# Substitutions in an antibody Fv against ribosomal protein bL21

The target is large ribosomal subunit protein bL21 from a Peregrinibacteria bacterium.

Target sequence: MIEFAGLKFKEFIMYAIIEDGAHQYKIEKGEILCLESKDIEEGKKFEIKQVLLVMDDKKTEIGAPFVSYTVELKVLRHFRGDKLRIFKKKAKKRYERVQGHRQNYTEVEVLSIKASK

Starting Fv, with heavy (HC) and light (LC) chains each numbered sequentially: VH: EVQLQESGPSLVKPSQTLSLTCSVTGDSVTFKAWSWIRKFPGNKLEYMGYILLAGGAYYHPSLKSRISITRDTSKNQYYLQLNSVTTEDTATYYCASYNLRVWGAGTTVTVSS VL: DIVLTQSPATLSVTPGDSVSLSCRASQSVEDQLHWYQQKSHESPRLLIKYTSERASGIPSRFSGSGSGTDFTLSINSVETEDFGMYFCQQSYDQPRTFGGGTKLEIK

The two are predicted to dock like this:
């Protein structure tokens, strides 16, 4: 972002907030994000319609719970993450039995954010 | 403000390895994707490859056998390594964001005896 | 590889003229065609993304149009700072590729 004469010099970029599984993501066209695993071939496109919010330079549309928008995504790569530490247990005896668990993820590129109808 | 700056040698001998560094300021090198581009004499641009959020990389097929793109999150840098260079690798090398919105200043590398 | 062919290779104009630069793809790239400007001794600058979306800070005299295989960058009333190289680039398929460029120069 470039500032000029004490003013921020920026072009407002349309963005959306999507819901996928238990997570919410703020996205813009052209961004890459990391989602929980998708059973979709690398290079293929897919859509998400669980769009909670869309904002542009004129207005913000907020869903109840979803706005009528569709986000198109392209699968770039599938991978497995590092093992996660899982705490089991109860009460004051929650000692830690650390168990490894690797999550599967899918990297995707946002291709479009478009109104549905 | 995101800024990118290339550093490395300006002269490399044939058959050696070209190693370049891109220093990133104003953003983290992790959780985003980053690219290497080169411009040959004669104004031909080549998209060499990129590194993705989790550290996986894509490489141009013509370079796949001799290119490596890596990163170091502790230094907020990412790297280009190009093995077995020839005079045809003489170019200006740029680091850039994945979507090419932000470019480094470029560094000219000459491959010569 | 998707080949992008830019024409003309060189375009000589007087400031104030309006011009159009062509980029033709060897196969459809849908709307995933982007335009860059590179002035002497500078790095490339993104002008237009996704065929027609102006990047941040780009003057309104620049516009893009087209789809599929045929794309146009238009400059309405060329200014002296607009002279330099212009490249198109596709992000539809791997490897990502650039056109050969159009040099915009003063007549």
């Amino acid at each position: 972002m470039i500032e000029f004469a004490g003013l921020k010099f920026k072009e407002f970029i349309m963005y959306a907030i999507i819901e996928d599984g238990a997570h919410q993501y703020k996205i813009e066209k052209g961004e890459i994000l990391c989602l929980e695993s998708k059973d979709i071939e690398e290079g293929k496109k897919f859509e998400i319609k669980q769009v909670l919010l869309v904002m542009d330079d004129k207005k913000t549309e907020i869903g109840a719970p979803f706005v009528s928008y569709t986000v198109e995504l392209k699968v770039l790569r599938h991978f497995r993450g590092d093992k996660l530490r899982i705490f089991k247990k109860k009460a004051k005896k929650r000692y830690e039995r650390v168990q490894g668990h690797r999550q599967n993820y899918t990297e995707v590129e946002v291709l479009s954010i478009k109104a549905s109808k | 403000e995101v800024q990118l700056q290339e550093s490395g040698p300006s002269l490399v001998k044939p058959s050696q390895t070209l190693s370049l560094t891109c220093s990133v300021t104003g953003d983290s090198v992790t959780f985003k994707a980053w690219s290497w581009i080169r411009k040959f004499p004669g104004n031909k641009l080549e998209y060499m490859g990129y590194i993705l959020l989790a550290g996986g990389a894509y490489y141009h097929p013509s370079l796949k056998s001799r290119i490596s793109i890596t990163r170091d999150t502790s230094k907020n840098q990412y790297y280009l390594q190009l093995n077995s260079v020839t005079t045809e690798d003489t170019a200006t090398y740029y680091c850039a964001s994945y979507n090419l919105r932000v470019w480094g200043a470029g560094t000219t590398v000459t491959v010569s005896s | 590889d998707i080949v992008l062919t830019q024409s003309p290779a060189t375009l000589s104009v007087t400031p104030g003229d309006s011009v159009s630069l062509s980029c033709r793809a060897s196969q459809s790239v849908e709307d995933q065609l982007h335009w860059y400007q590179q002035k002497s001794h500078e790095s490339p600058r993104l002008l237009i993304k996704y065929t027609s979306e102006r990047a941040s800070g780009i003057p309104s005299r620049f516009s893009g149009s087209g789809s599929g295989t045929d794309f146009t960058l238009s400059i309405n009333s060329v200014e002296t700072e607009d002279f330099g190289m212009y490249f198109c680039q596709q992000s539809y398929d791997q490897p990502r590729t650039f056109g050969g460029g159009t040099k915009l120069e003063i007549k």

All structures and binding outcomes here are computed predictions, and none has been measured.

## HC L53S

The first mutant replaces HC Leu53, in CDR-H2, with serine. The starting Fv cannot be placed on the target with confidence, so no contacts can be assigned to the leucine.

The mutant is predicted to bind far more tightly and becomes the running best. HC Ser53 makes no consistent contact with the target, so direct interactions do not explain the gain. A small polar residue may suit the loop's shape better, or the leucine may have obstructed docking.

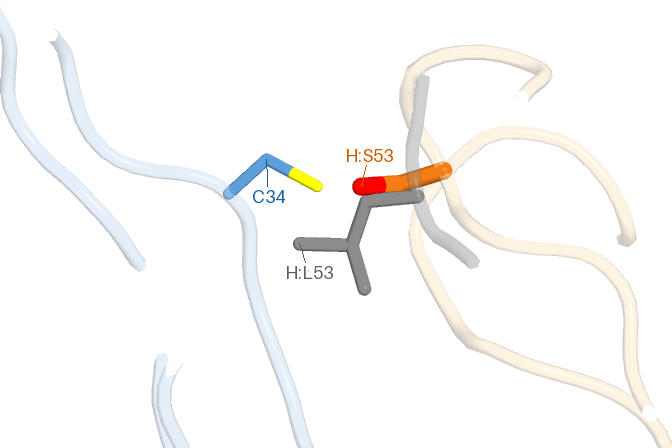
HC L53S near target Cys34, with the old binder overlaid on the new pose, the old side chain in gray, the new one in orange and the target in blue. The close-ups each come from a single predicted structure, whose polar contacts are dashed; some don't hold up in repeat predictions, and the text doesn't count them.

## HC K32L

HC Lys32, in CDR-H1, forms a salt bridge with target Glu28. Leucine keeps a sizeable aliphatic side chain but removes the charge.

Predicted binding is weaker, and the substitution is dropped. HC Leu32 rests against target Glu31 but cannot pair with a carboxylate. Elsewhere, HC Arg101 takes up a salt bridge with target Glu28, HC Phe31 meets target Lys26, and HC Tyr98 loses its hydrogen bond to target Glu109. This acidic patch probably favors a positive residue at HC position 32, and the rearranged contacts do not appear to compensate.

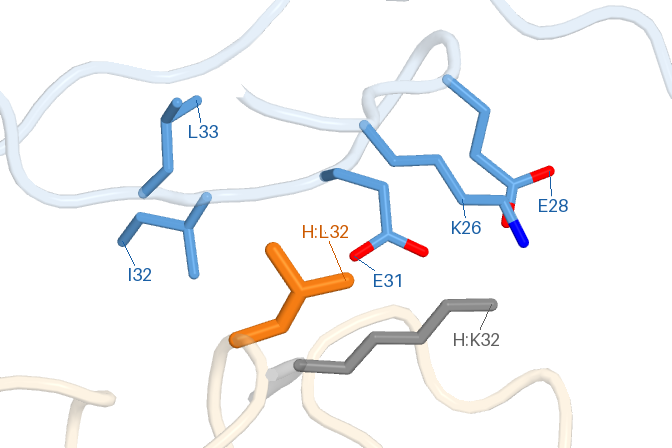
HC K32L with target Lys26, Glu28, Glu31, Ile32 and Leu33.

## HC K32R + G56V

Here HC Lys32, the partner of target Glu28, becomes arginine. In CDR-H2, valine replaces HC Gly56, which has no lasting contact with the target.

The double mutant is predicted to bind more tightly, and both substitutions enter the running best. HC Arg32 forms salt bridges with target Glu28 and Glu31, while HC Val56 packs against target Phe79. HC Tyr98 no longer leans on target Glu31. Both substitutions make chemical sense: a broad guanidinium group can span neighboring carboxylates, and valine offers an aromatic ring the nonpolar surface that glycine lacks. This mutant cannot show how the gain divides between them.

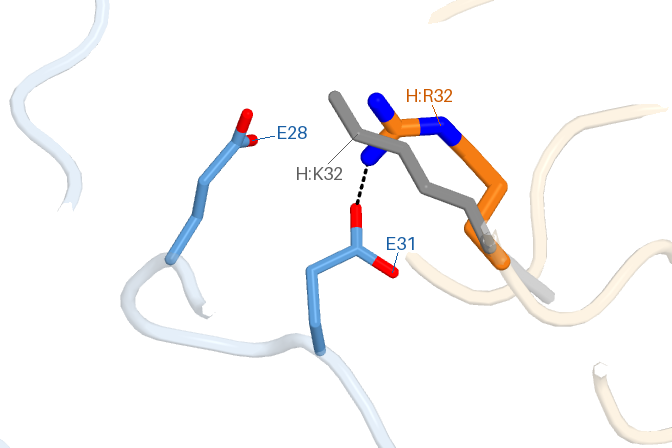
HC K32R with target Glu28 and Glu31.

## HC A54M

HC Ala54, in CDR-H2, only grazes target Cys34. Methionine puts a longer, flexible side chain in its place.

Tighter binding is predicted, so A54M is carried forward. HC Met54 lies against target Cys34, Phe79 and Tyr105, a largely nonpolar patch on the target's strands. The likely benefit is that methionine reaches and buries surface that a methyl group leaves uncovered, with its sulfur well suited to aromatic neighbors.

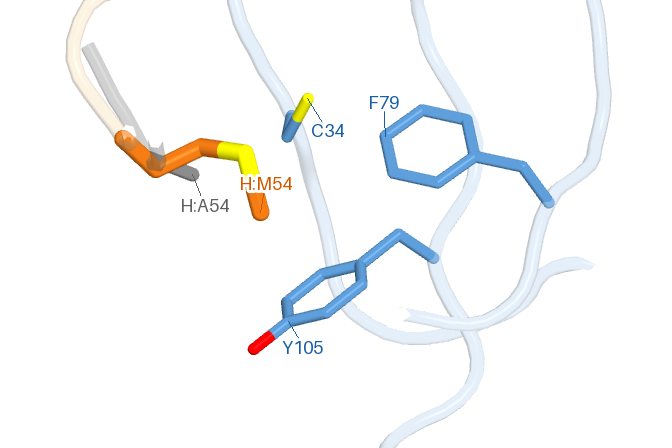
HC A54M with target Cys34, Phe79 and Tyr105.

## HC L52N

HC Leu52, also in CDR-H2, packs against target Ile32, Cys34, Phe79 and Glu107. Asparagine is similar in size but polar.

This mutant is predicted to bind more tightly and takes over as the running best. HC Asn52 keeps the contact with target Cys34 and hydrogen-bonds to target Glu107. Nearby, HC Ala33 settles against target Ile32, and the backbone of HC Val56 gains a hydrogen bond to target Arg77. HC Tyr58 draws back from that arginine, and LC Gln32 loses a hydrogen bond to target Glu109.

An amide is plausibly a better neighbor than leucine for a partly buried carboxylate. The new backbone bond suggests that the loop also seats better.

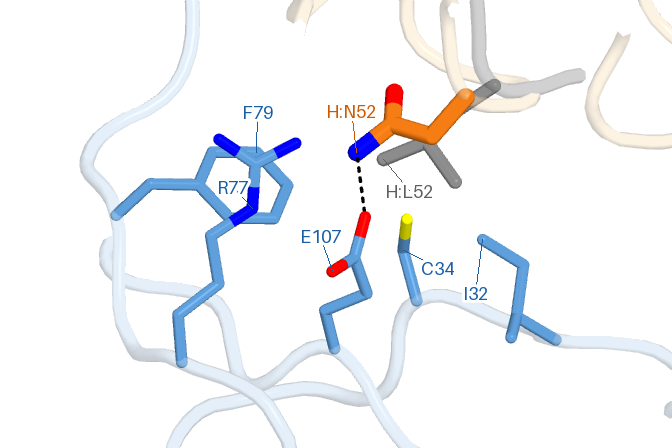
HC L52N with target Ile32, Cys34, Arg77, Phe79 and Glu107.

## HC F31S

HC Phe31, in CDR-H1, has no persistent contact with the target. The substitution exchanges its ring for serine's small hydroxyl side chain.

Predicted binding is essentially unchanged, and the running best keeps phenylalanine. HC Ser31 does not engage the target either. The position seems to lie outside the working interface, even though its neighbor HC Arg32 lies within it.

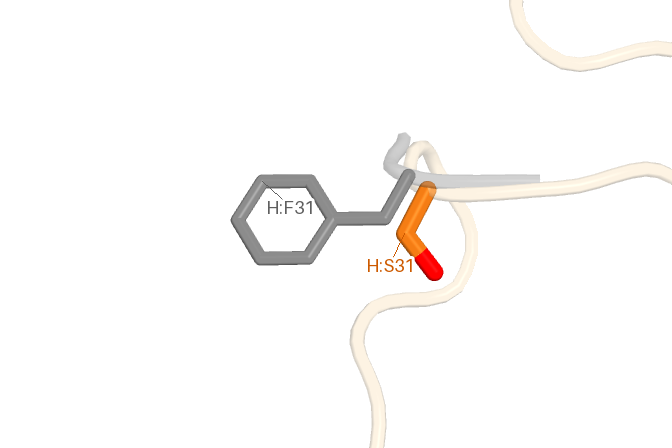
HC F31S, with no target residue near enough to be drawn.

## HC N99Q

In CDR-H3, HC Asn99 hydrogen-bonds to target Glu31. Glutamine extends the same amide by one methylene group.

The mutant is predicted to bind about as tightly as the running best and is not retained. HC Gln99 instead hydrogen-bonds to target Glu28 and the backbone of target Lys29, and lies against target Gly30. Meanwhile, LC Arg96 loses its salt bridge with target Glu109. The gains and losses may simply offset one another.

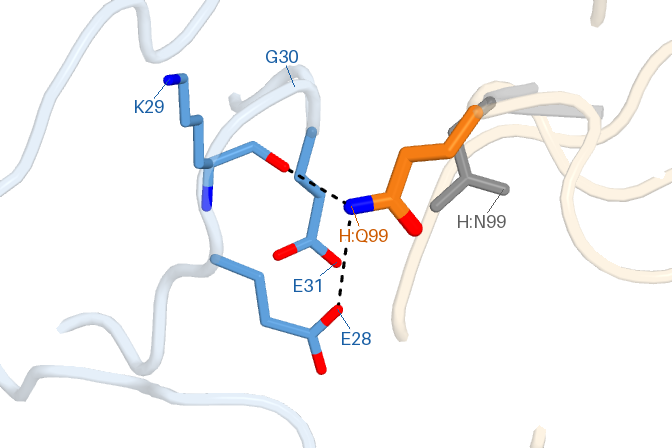
HC N99Q with target Glu28, Lys29, Gly30 and Glu31.

## HC V56Y

HC Val56 packs against target Phe79 and makes a backbone hydrogen bond to target Arg77. This mutant gives it the much larger side chain of tyrosine.

There is no appreciable change in predicted binding, so valine stays. HC Tyr56 preserves both interactions, reaches target Gly81, and hydrogen-bonds to the side chain and backbone of target Asp82. These extra bonds may be too exposed to add much, since polar groups there could bond to water just as well.

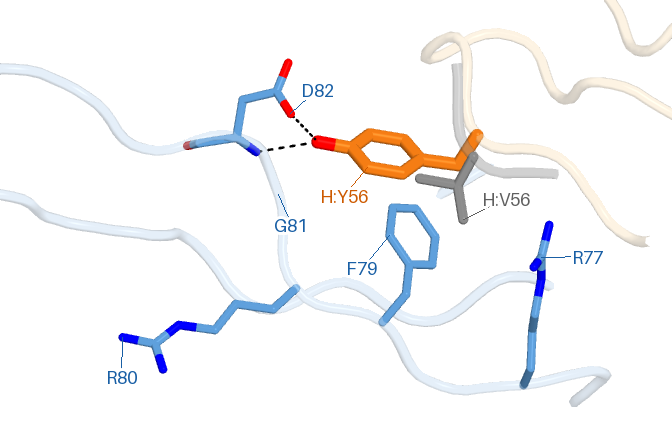
HC V56Y with target Arg77, Phe79, Arg80, Gly81 and Asp82.

## HC Y50D + LC Y50T

HC Tyr50, in CDR-H2, packs against target Ile32 and Glu107 and hydrogen-bonds to the latter. LC Tyr50, in CDR-L2, lies along target Lys29. They become aspartate and threonine, respectively.

Together the substitutions are predicted to weaken binding, and neither is kept. HC Asp50 loses steady contact with the target, whereas LC Thr50 still touches target Lys29 and adds a hydrogen bond to it. HC Asn99 gains hydrogen bonds to target Glu28 and the backbone of target Lys29, and HC Arg101 switches from target Glu11 to Glu28. Both HC Tyr98 and LC Arg96 lose their bonds to target Glu109.

The aspartate is the likelier cause, because it removes ring packing and brings negative charge toward target Glu107. The paired substitutions leave that unproven.

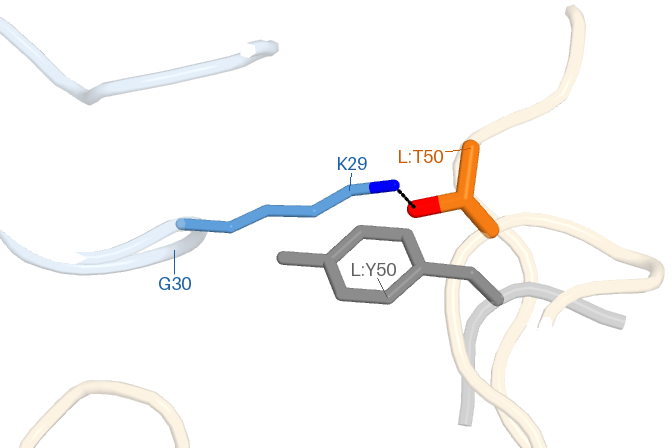
LC Y50T with target Lys29 and Gly30.

## HC Y50R

HC Tyr50 now changes alone. Arginine replaces the ring that covers target Ile32 and hydrogen-bonds to target Glu107.

The mutant is predicted to bind far more weakly, leaving the running best in place. HC Arg50 does touch target Ile32 and forms a salt bridge with target Glu107. However, HC Arg32 loses its salt bridge with target Glu28, and HC Val56 loses its backbone bond to target Arg77. HC Tyr98 moves off target Ile32 toward Glu28 and Gly30, while LC Gln32 gains a hydrogen bond to target Lys74.

Both replacements tried at HC position 50 appear in poorer mutants despite their opposite charges. This suggests that tyrosine's flat, neutral ring helps seat the surrounding interface in a way that a salt bridge cannot.

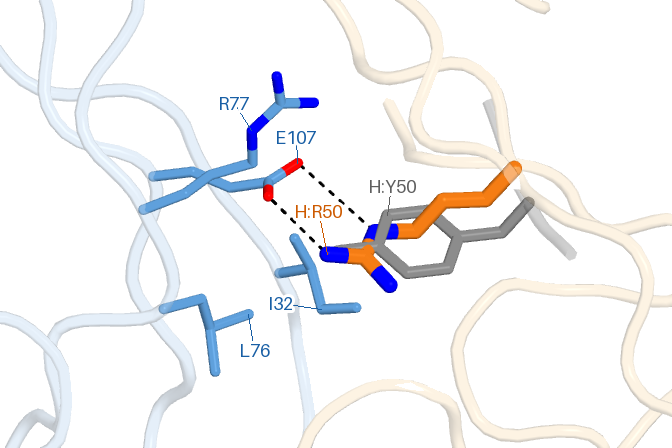
HC Y50R with target Ile32, Leu76, Arg77 and Glu107.

## HC R32K + R101K

Two arginines become lysines. HC Arg32 pairs with target Glu28 and Glu31, while HC Arg101, in CDR-H3, pairs with target Glu11 and packs against target Ile13.

Predicted binding stays about level, and the arginines remain in the running best. HC Lys32 only brushes target Glu28, HC Lys101 has no steady partner, and LC Ser56 loses contact with target Glu11. The contacts do not explain why these losses cost so little. Positive charge near the acidic surface may matter more than exact pairing, which would also fit the decline with leucine at HC position 32.

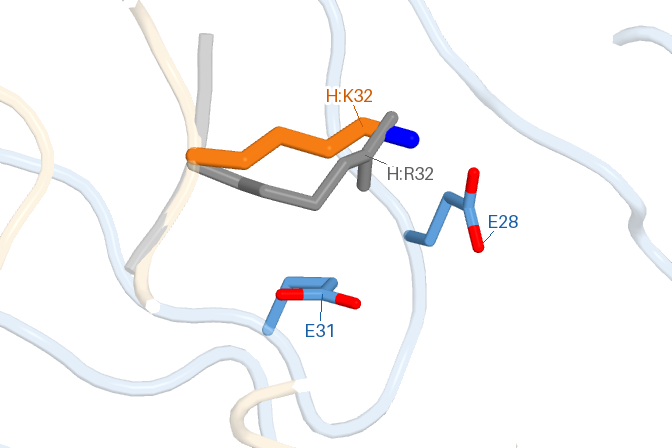
HC R32K with target Glu28 and Glu31.

## HC Y98H

HC Tyr98, in CDR-H3, packs against target Ile32 and hydrogen-bonds to target Glu109. Histidine offers a smaller aromatic ring with a shorter reach.

Weaker binding is predicted, and tyrosine is retained. HC His98 still rests on target Ile32, but the bond to target Glu109 is gone. With no other contact change evident, the tyrosine hydroxyl is probably what matters. The same bond also disappears in the K32L and HC Y50D + LC Y50T mutants, both predicted to bind more weakly.

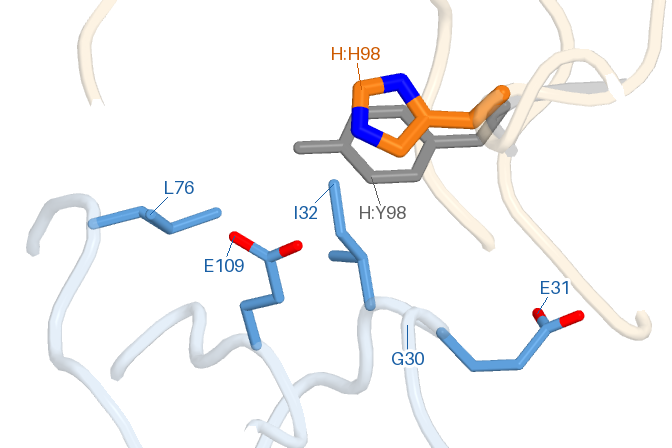
HC Y98H with target Gly30, Glu31, Ile32, Leu76 and Glu109.

## HC V56I

Isoleucine adds one carbon to HC Val56, which contacts target Phe79 through its side chain and target Arg77 through its backbone.

The mutant is predicted to bind about equally well and is not carried forward. HC Ile56 reproduces both interactions. Valine, isoleucine and tyrosine thus behave alike, suggesting that a modest nonpolar surface against target Phe79 is enough.

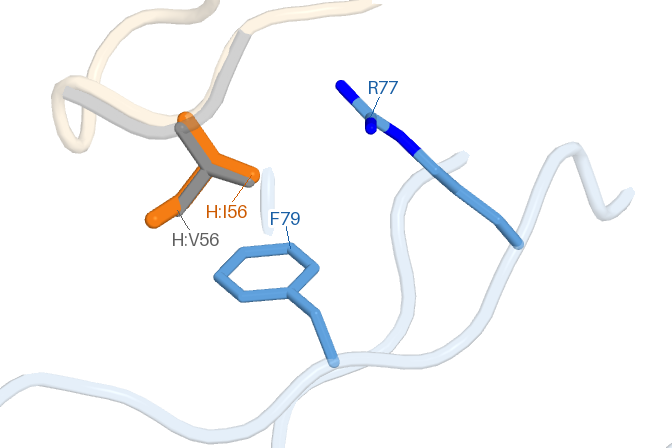
HC V56I with target Arg77 and Phe79.

## LC Q32T + S56N

LC Gln32, in CDR-L1, makes only glancing contact with target Glu109 and Leu111. LC Ser56, in CDR-L2, rests against target Glu11. They become threonine and asparagine, respectively.

The pair makes little difference to predicted binding, so the running best stands. LC Thr32 has no regular contact with the target. LC Asn56 stays against target Glu11 and adds a hydrogen bond to the backbone of target Phe12. Both positions may be peripheral, although small opposing effects could also cancel.

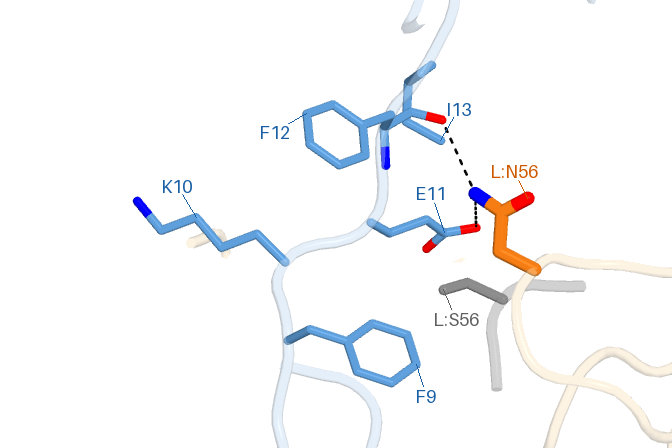
LC S56N with target Phe9, Lys10, Glu11, Phe12 and Ile13.

## HC Y58M + R101Y

HC Tyr58, in CDR-H2, just reaches target Arg77 and becomes methionine. HC Arg101, which pairs with target Glu11 and lies against target Ile13, becomes tyrosine.

Binding is predicted to be much the same, and neither substitution is adopted. HC Met58 packs against target Arg77, while HC Tyr101 only skims target Glu11 and Lys29. LC Arg96 loses its salt bridge with target Glu109. Better packing might offset the lost charge pairs. Still, two mutants now give up the salt bridge to target Glu11 without a predicted penalty, so it seems dispensable.

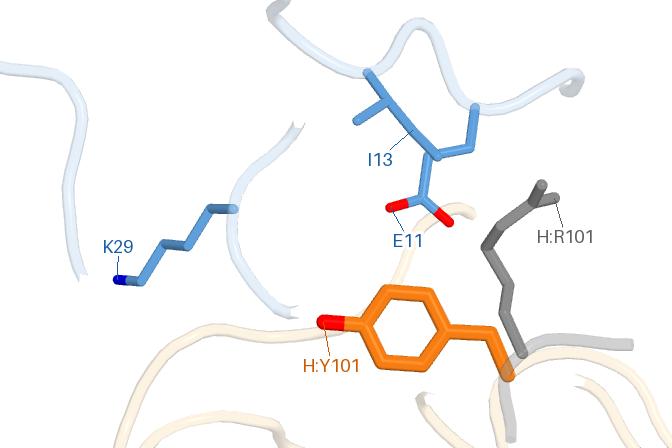
HC R101Y with target Glu11, Ile13 and Lys29.

## The resulting design

The overall best carries HC K32R + L52N + L53S + A54M + G56V, with the light chain unchanged. It is predicted to bind far more tightly than the starting Fv, and its interface is modelled with confidence.

Final sequence: VH: EVQLQESGPSLVKPSQTLSLTCSVTGDSVTFRAWSWIRKFPGNKLEYMGYINSMGVAYYHPSLKSRISITRDTSKNQYYLQLNSVTTEDTATYYCASYNLRVWGAGTTVTVSS VL: DIVLTQSPATLSVTPGDSVSLSCRASQSVEDQLHWYQQKSHESPRLLIKYTSERASGIPSRFSGSGSGTDFTLSINSVETEDFGMYFCQQSYDQPRTFGGGTKLEIK

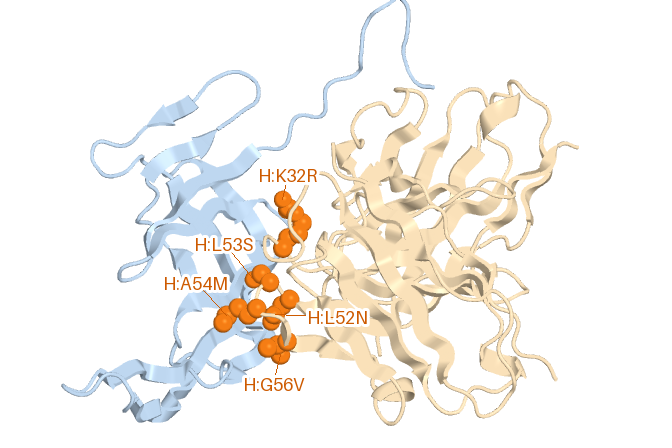
The final complex, with the target in pale blue, the binder in pale orange and the side chains that differ from the start as orange spheres.

## What this target wants from a binder

The predictions favor an interface carried mainly by the heavy chain, on target strands that mix nonpolar patches with glutamates. Tyrosines at HC positions 50 and 98 suit this mixture: both cover target Ile32, and they hydrogen-bond to target Glu107 and Glu109, respectively. HC position 32 favors a positive side chain facing target Glu28 and Glu31.

In CDR-H2, the predictions favor asparagine at 52 beside target Glu107, serine over leucine at 53, and methionine at 54 against target Cys34, Phe79 and Tyr105. Valine, isoleucine or tyrosine at 56 can meet target Phe79, while the backbone at HC positions 56 and 57 bonds to target Arg77.

The light chain adds modelled salt bridges from LC Glu30, Glu53 and Arg96 to target Lys45, Lys29 and Glu109, though these positions are untested. HC positions 31, 58, 99 and 101 and LC positions 32 and 56 appear tolerant of the substitutions tried, several of them only in pairs.

The predictions argue against leucine at HC position 32, histidine at 98, and arginine, and probably aspartate, at 50. They give little reward for extra hydrogen bonds at the edge of the site, and none for a new salt bridge that unsettles the contacts around it.